The target is FliS from Paenibacillus, a chaperone that assists the secretion of flagellin. The site is a helical surface where nonpolar side chains lie beside a cluster of charged ones, and the binder is a nanobody of 122 residues. All structures and binding effects described here are predicted by computation, and none is measured.

Target sequence: MEQRAQNHYMTTQVQTASPGELTLMLYNGCIKFVKLAKSSIEQAKPDDKHQHIVRAQNIIEELQVTLNMEYDISKNLFSLYDYMLHLLNQSDMRKDVEPLIECLGLLTGLRDTWGEAVKEVKLNNKVSI

Starting nanobody: QVQLVESGGGSVQAGGSLRLSCAASGSLSDFHRMGWYRQAPGKQRELVAAIKLDGRTGYADFVKGRFTISRDNAKNTVYLQMNSLKPEDTAVYYCKASRMYVSDDVDIDDYWGQGTQVTVSS

The predicted pose of the binder on its target:
């Protein structure tokens, strides 16, 4: 399949997700790459580890740039994402799983909290399919 | 292959201004987000400003209204106007383009320029 056609499909799919659904997709993608990075360290595959860490960092940077900085909670979340980027960089440099374990715990907590918020909005809006 | 070329860096006295440019080899509409990042010696890279495909912009808190990101689709170029520069703004500034796609899960392809040095003297 030509690259142009695949790029159009991917752009359209992203454009149709709600902002809350997109955020959940980003958390899930980031969790996947952090788990793969951890597995890559355990299997002594440093090139795979680096690639997975970069993918996770790209997703966290996307989460950061979507924040509306008019809200105080967004400033705290921005700083938390900076800390997570630091953890990923430390794991990449040191080939160490401990920063990944901490980052994964933070990501899972954020995903679960965000998932409950998105679920509550859908129920209150009484959206018809 | 995506290529991003930064220009406009240099040395300036505190309080001065610089305008950074980032020329893309392809259409800016291929990226859901463009941005500027900076890295000072011994520090981690940090976001400065970003602009979405729809024109909405975002800025790091330390910018405090001093910088403006903009885009010119006809020239495939993103700009960072930097006013009221401080010595703390001294860093290498990088342009980034991001494309979001779905394969097995959501993924982000990031493309980086080589960077341009900004030096602000007190």
């Amino acid at each position: 399949m030509e690259q142009r056609a695949q790029n159009h499909y991917m752009t359209t799919q992203v454009q149709t997700a709600s902002p809350g659904e997109l955020t959940l997709m980003l958390y899930n993608g980031c969790i996947k790459f952090v788990k793969l990075a951890k597995s890559s360290i355990e299997q002594a595959k440093p090139d795979d580890k680096h690639q997975h860490i970069v993918r996770a960092q790209n997703i966290i940077e996307e989460l950061q740039v979507t924040l509306n900085m008019e809200y105080d909670i967004s400033k705290n979340l921005f700083s938390l994402y900076d800390y997570m980027l630091h953890l990923l960089n430390q794991s990449d440099m040191r080939k160490d799983v401990e920063p990944l374990i901490e980052c994964l715990g933070l990501l899972t907590g954020l995903r679960d909290t965000w998932g409950e918020a998105v679920k509550e909005v859908k129920l209150n809006n009484k959206v018809s399919i | 292959q995506v290529q991003l070329v930064e220009s406009g860096g240099g040395s300036v006295q505190a309080g001065g201004s610089l305008r950074l440019s980032c020329a893309a080899s392809g259409s800016l509409s291929d990226f859901h987000r463009m941005g500027w990042y900076r890295q000072a010696p011994g520090k981690q890279r940090e976001l400065v400003a970003a602009i979405k495909l729809d024109g909405r912009t975002g800025y790091a808190d330390f910018v405090k209204g001093r910088f403006t990101i903009s885009r010119d689709n006809a020239k495939n170029t993103v700009y960072l106007q930097m006013n009221s520069l401080k010595p703390e703004d001294t860093a290498v500034y990088y342009c980034k383009a991001s494309r979001m796609y779905v394969s097995d899960d959501v993924d982000i392809d990031d493309y980086w320029g080589q960077g341009t040095q900004v030096t602000v003297s007190s």

Residues are numbered sequentially along each chain, not by an antibody scheme. At the start, the nanobody's CDR3 loop supplies most of the interface, covering target M10, V14, M25, L26 and F33 and forming salt bridges with target R55 and E61. CDR1, CDR2 and part of the framework gather around target E62 and V65. Each variant is compared with its parent, the best design so far.

A substitution is made in CDR1: R33F, replacing an arginine that forms a salt bridge with target E62 and rests against target V65. The predicted outcome for binding is no real change, and the parent stays. Phenylalanine keeps the V65 contact, while binder K52 takes over the bridge to E62 and meets target M69. This exchange may make up for the missing arginine.

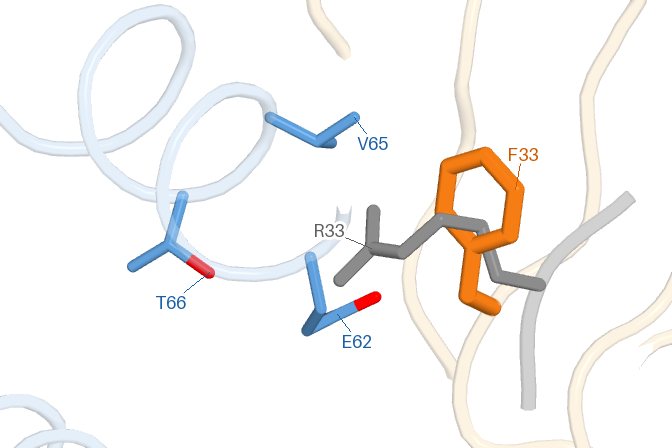
R33F beside target E62, V65 and T66, with the old side chain in gray, the new one in orange and target residues in blue. Dashes in these pictures mark polar contacts in a single prediction; the text goes by what most predictions agree on, which may be fewer bonds.

In CDR3, D107 lies against target F33 and R55 and pairs with the charge of R55. Should D107T be adopted, the target is predicted to be held more tightly, so this variant becomes the parent. Threonine gives up the salt bridge but still touches both residues. A neutral, partly nonpolar side chain probably suits the neighboring aromatic ring better, especially as binder D109 already offers R55 a negative charge.

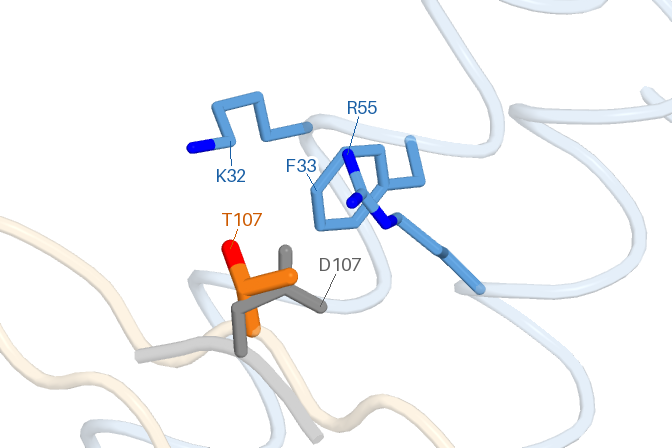
D107T with target K32, F33 and R55.

S103N enlarges a CDR3 serine that only grazes target M10 and Q13. This variant is modelled as about as effective a binder as the parent, and it is not kept. Asparagine merely brushes M10, which suggests that neither side chain contributes much here.

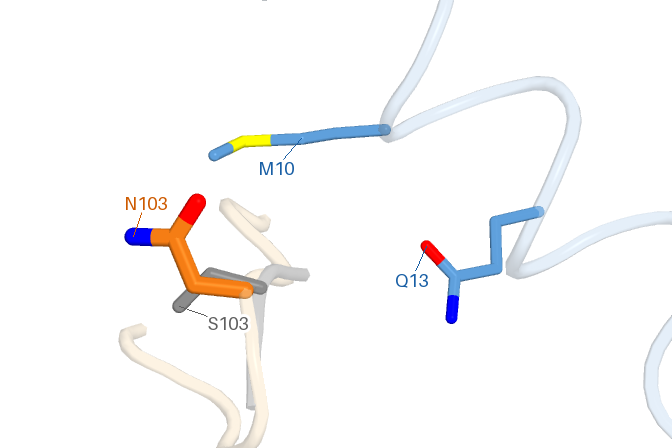
S103N with target M10 and Q13.

R33Q replaces the CDR1 arginine that still bridges to target E62 and touches target V65. The computed outcome is a gain in binding, and the parent now carries R33Q+D107T. Glutamine retains the V65 contact, and binder K52 again engages target E62 and M69. Since phenylalanine allows the same rearrangement without a gain, K52 is unlikely to be the whole explanation. A flexible, polar amide may sit more comfortably than a ring beside that charged pair.

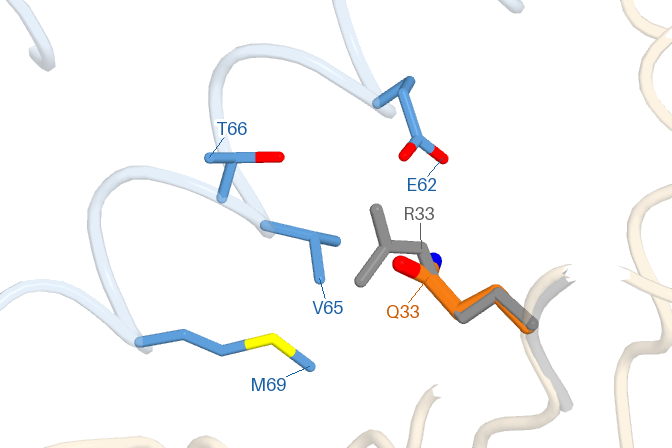
R33Q with target E62, V65, T66 and M69.

V102T swaps a methyl group for a hydroxyl on a CDR3 valine that contacts target Q13 and M25. The binder with this substitution is predicted to be comparable to the parent, which is retained. Threonine leans on target M10 instead, and binder M100 picks up a contact with target E62. The loop seems to trade one set of contacts for another of similar worth.

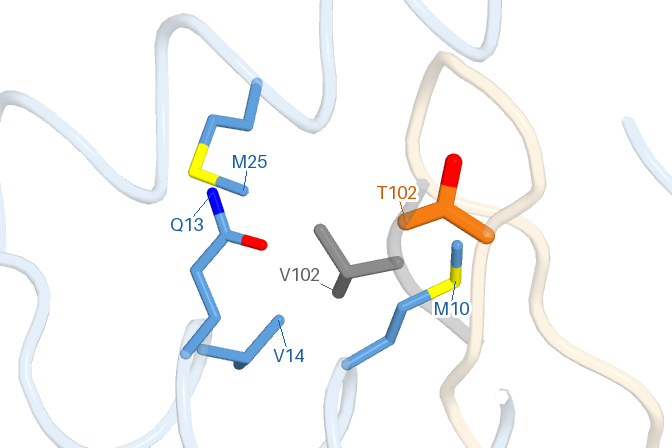
V102T with target M10, Q13, V14 and M25.

R99E reverses the charge of a CDR3 residue that makes only glancing contact with target Q3 and N7. The binder bearing it is expected to stick to the target about as well as the parent, so the arginine stays. Glutamate just skims N7. Elsewhere, binder K52 hydrogen-bonds to target T66, binder Y59 makes a backbone hydrogen bond to target N68, and binder M100 reaches target E62. Extra contacts in a model do not always add up to a better design.

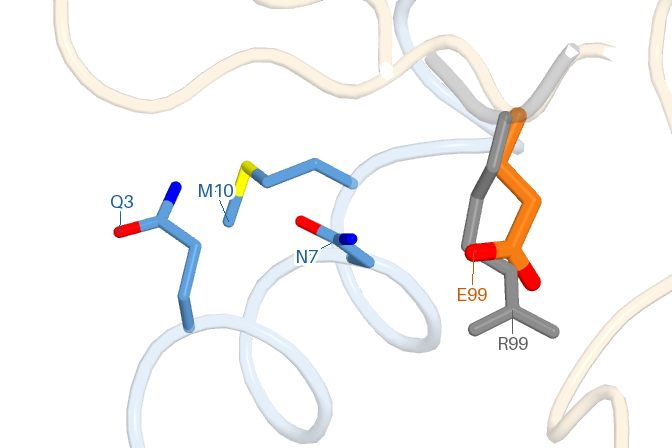
R99E with target Q3, N7 and M10.

A substitution is made one residue along CDR3: M100I, at a methionine nestled against target M10 and V14. The predicted outcome for binding is a steep decline, and the variant is dropped. Isoleucine holds on to V14 alone, while binder V106 loses target L26 and binder D110 loses target N58. New contacts elsewhere, including a salt bridge from binder D105 to target K32, do not compensate. The shorter, branched side chain probably cannot follow methionine's path and unsettles the loop.

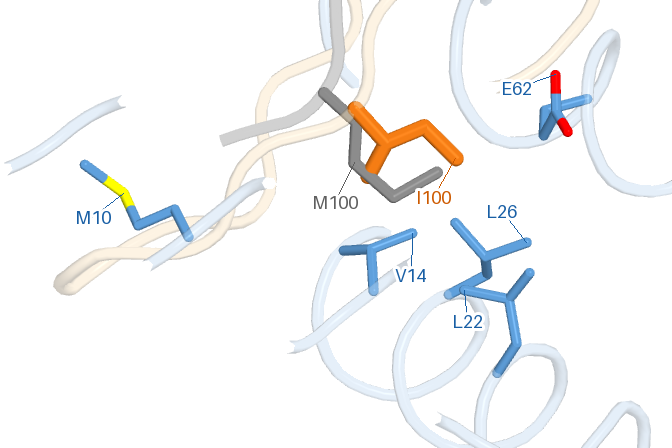
M100I with target M10, V14, L22, L26 and E62.

D109 in CDR3 forms a salt bridge with target R55. Should D109E be adopted, the target is expected to be held more weakly, so the parent keeps its aspartate. Glutamate finds no stable partner on the target, although binder D105 gains a bridge to target K32. The charge is unchanged, so the likely problem is the extra methylene, which may carry the carboxylate out of line with R55.

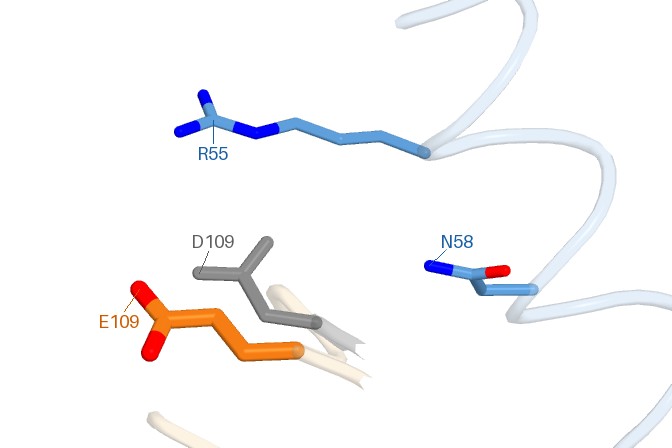
D109E with target R55 and N58.

D30K puts a positive charge in place of a CDR1 aspartate that scarcely reaches target N7. This variant is modelled as a weaker binder than the parent and is set aside. Lysine makes no lasting contact with the target. So small a change in contacts does not explain the result.

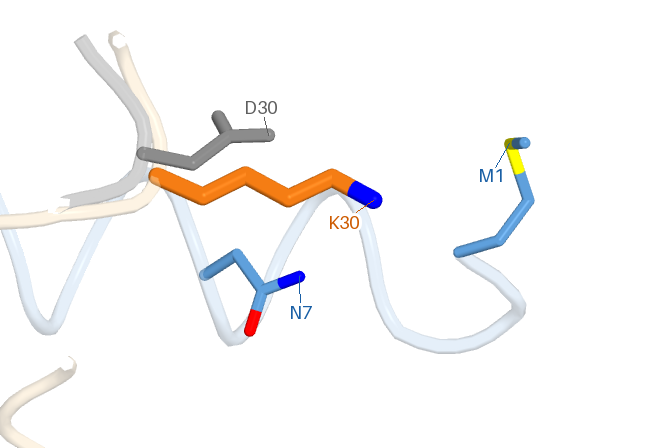
D30K with target M1 and N7.

D110R replaces a CDR3 aspartate that rests on target N58, close to the like charge of target E61. The computed outcome is a loss of binding, and the parent stands. Locally the arginine looks attractive, with a hydrogen bond to N58 and a salt bridge to E61. Binder Q33 and D105 also gain polar contacts with target E62 and K32, respectively. However, binder T107 comes away from target F33, which suggests that fitting in the long side chain disturbs packing further along the loop.

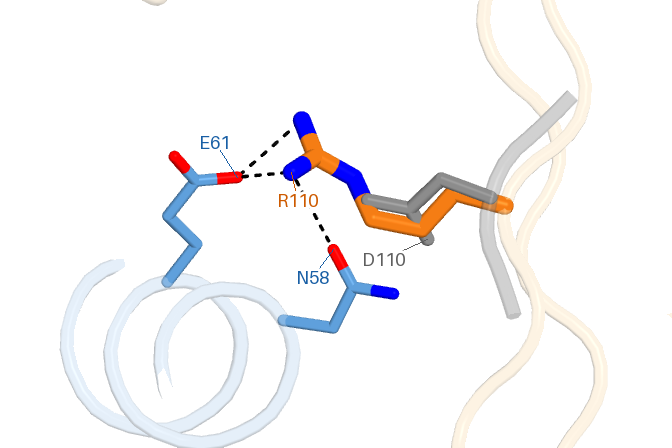
D110R with target N58 and E61.

D110S puts a small, neutral residue in place of the same aspartate beside target N58 and E61. The binder with this substitution is a stronger predicted hit, and R33Q+D107T+D110S becomes the parent. Serine hydrogen-bonds to N58, while target E62 gains a hydrogen bond from binder Q33 and a contact with binder M100. Serine and arginine both remove the repulsion with E61, but serine probably succeeds because it is small enough to leave binder T107 seated on target F33.

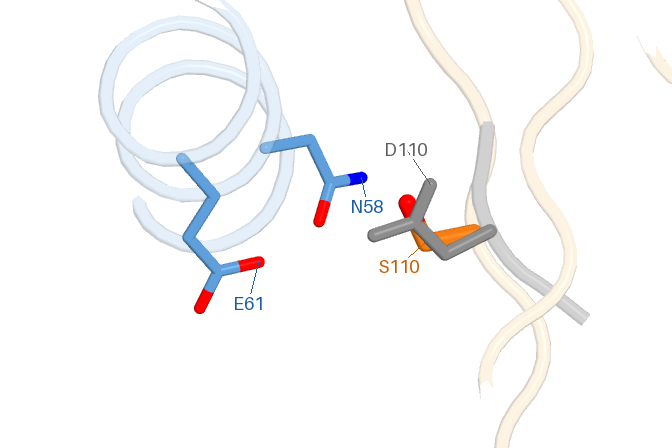
D110S with target N58 and E61.

V106I adds a carbon to a CDR3 valine lying across target M25 and L26. The binder bearing it is predicted to stick about as well as the parent, and it is not carried forward. Isoleucine touches the same residues, so this nonpolar patch appears to tolerate the extra bulk without rewarding it.

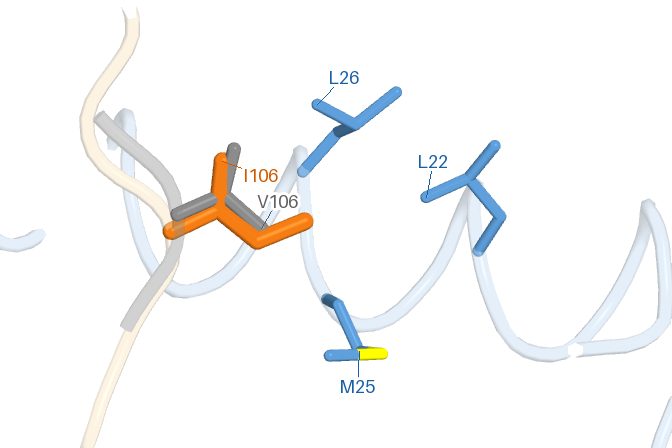
V106I with target L22, M25 and L26.

A substitution is made that restores a starting residue: Q33R, removing the CDR1 glutamine that now hydrogen-bonds to target E62 and touches target V65. The predicted outcome for binding is a decline, so glutamine remains. Arginine recovers its bridge to E62 and still touches V65, but binder K52 loses E62 and binder A50 loses V65. Together with the earlier variants at this position, this suggests that the two positive side chains compete for one glutamate, whereas glutamine can share it with the lysine.

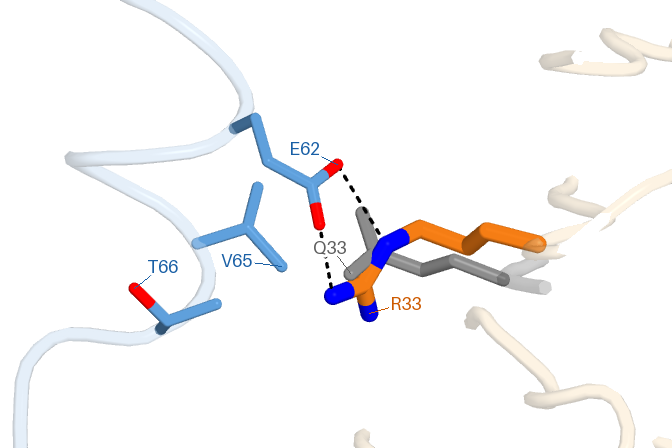
Q33R with target E62, V65 and T66.

At the base of CDR3, K96 forms a salt bridge with target E61. Should K96R be adopted, the target is predicted to be held far more weakly, and the lysine is therefore kept. Arginine preserves the bridge, but binder T107 loses target F33 and R55, and binder D109 no longer pairs with R55. The bulkier guanidinium group may shift the loop, keeping its own partner at the expense of others.

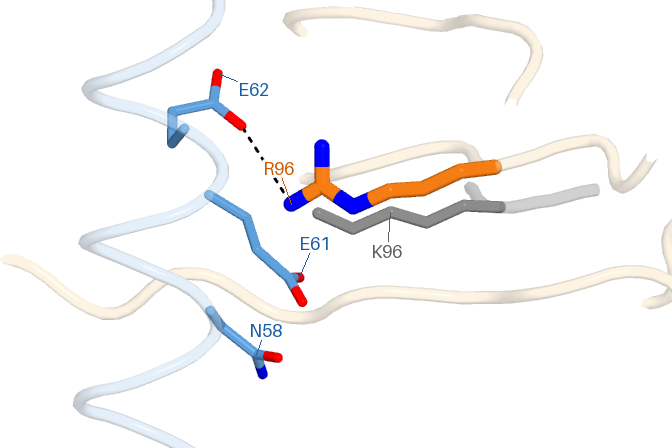
K96R with target N58, E61 and E62.

I108M alters a CDR3 isoleucine that sits among target N58, I59 and E62 and makes a backbone hydrogen bond to N58. This variant is modelled as a much weaker binder than the parent and is discarded. Methionine keeps all those contacts, and the only loss is between binder M100 and target E62. That hardly accounts for so large an effect, though isoleucine's stiffer, branched shape may fill the space more snugly.

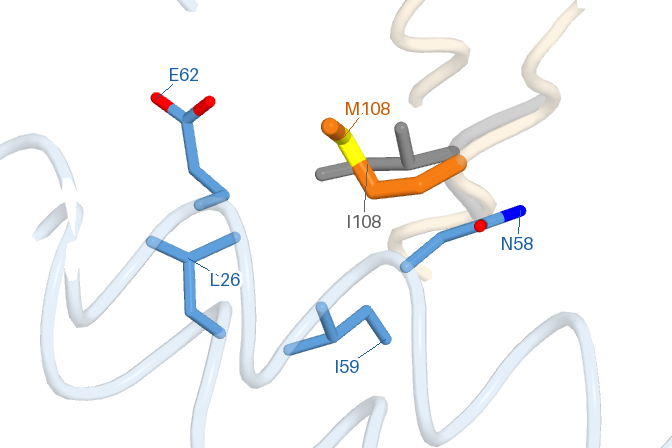
I108M with target L26, N58, I59 and E62.

The best design overall is R33Q+D107T+D110S. It is predicted to bind far better than the starting nanobody, and its interface is modelled with confidence.

Final nanobody: QVQLVESGGGSVQAGGSLRLSCAASGSLSDFHQMGWYRQAPGKQRELVAAIKLDGRTGYADFVKGRFTISRDNAKNTVYLQMNSLKPEDTAVYYCKASRMYVSDDVTIDSYWGQGTQVTVSS

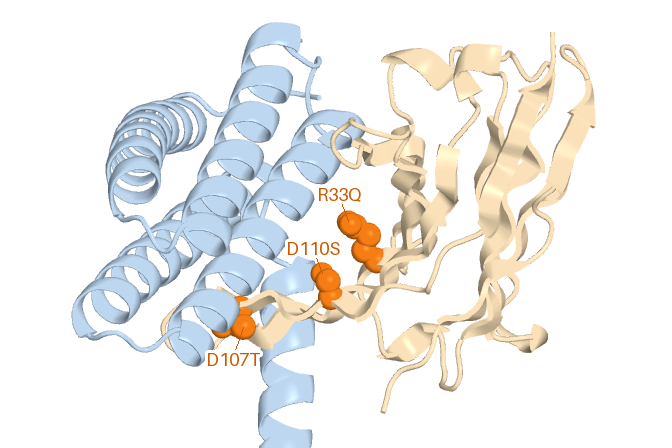
The final complex, with FliS in pale blue, the nanobody in pale orange and the side chains of R33Q+D107T+D110S as orange spheres.

The predictions favor a binder whose CDR3 fits closely against the FliS helices. Shape seems decisive at binder positions 100 and 108: flexible methionine is preferred beside target V14, and branched isoleucine beside target N58 and I59. Binder V102 and V106 cover the nonpolar surface around target M25 and tolerate the close relatives tried. The favored charged anchors are lysine at binder position 96, facing target E61, and aspartate at 109, facing target R55. In the final model, binder H32 also hydrogen-bonds to target E62, binder L47 and A50 cover target V65, and binder R56 and D61 pair with target E70 and K75, although no variant tests these positions.

Around the anchors, the predictions favor neutral polar side chains: threonine at binder position 107 beside target F33, serine at 110 beside target N58, and glutamine at 33, where it can share target E62 with binder K52. They disfavor aspartate at binder positions 107 and 110, arginine at 33 and 110, and lysine at 30. They also warn against the seemingly conservative K96R, M100I, I108M and D109E. On this surface, a salt bridge appears worth having only when the side chain that makes it leaves the surrounding contacts in place.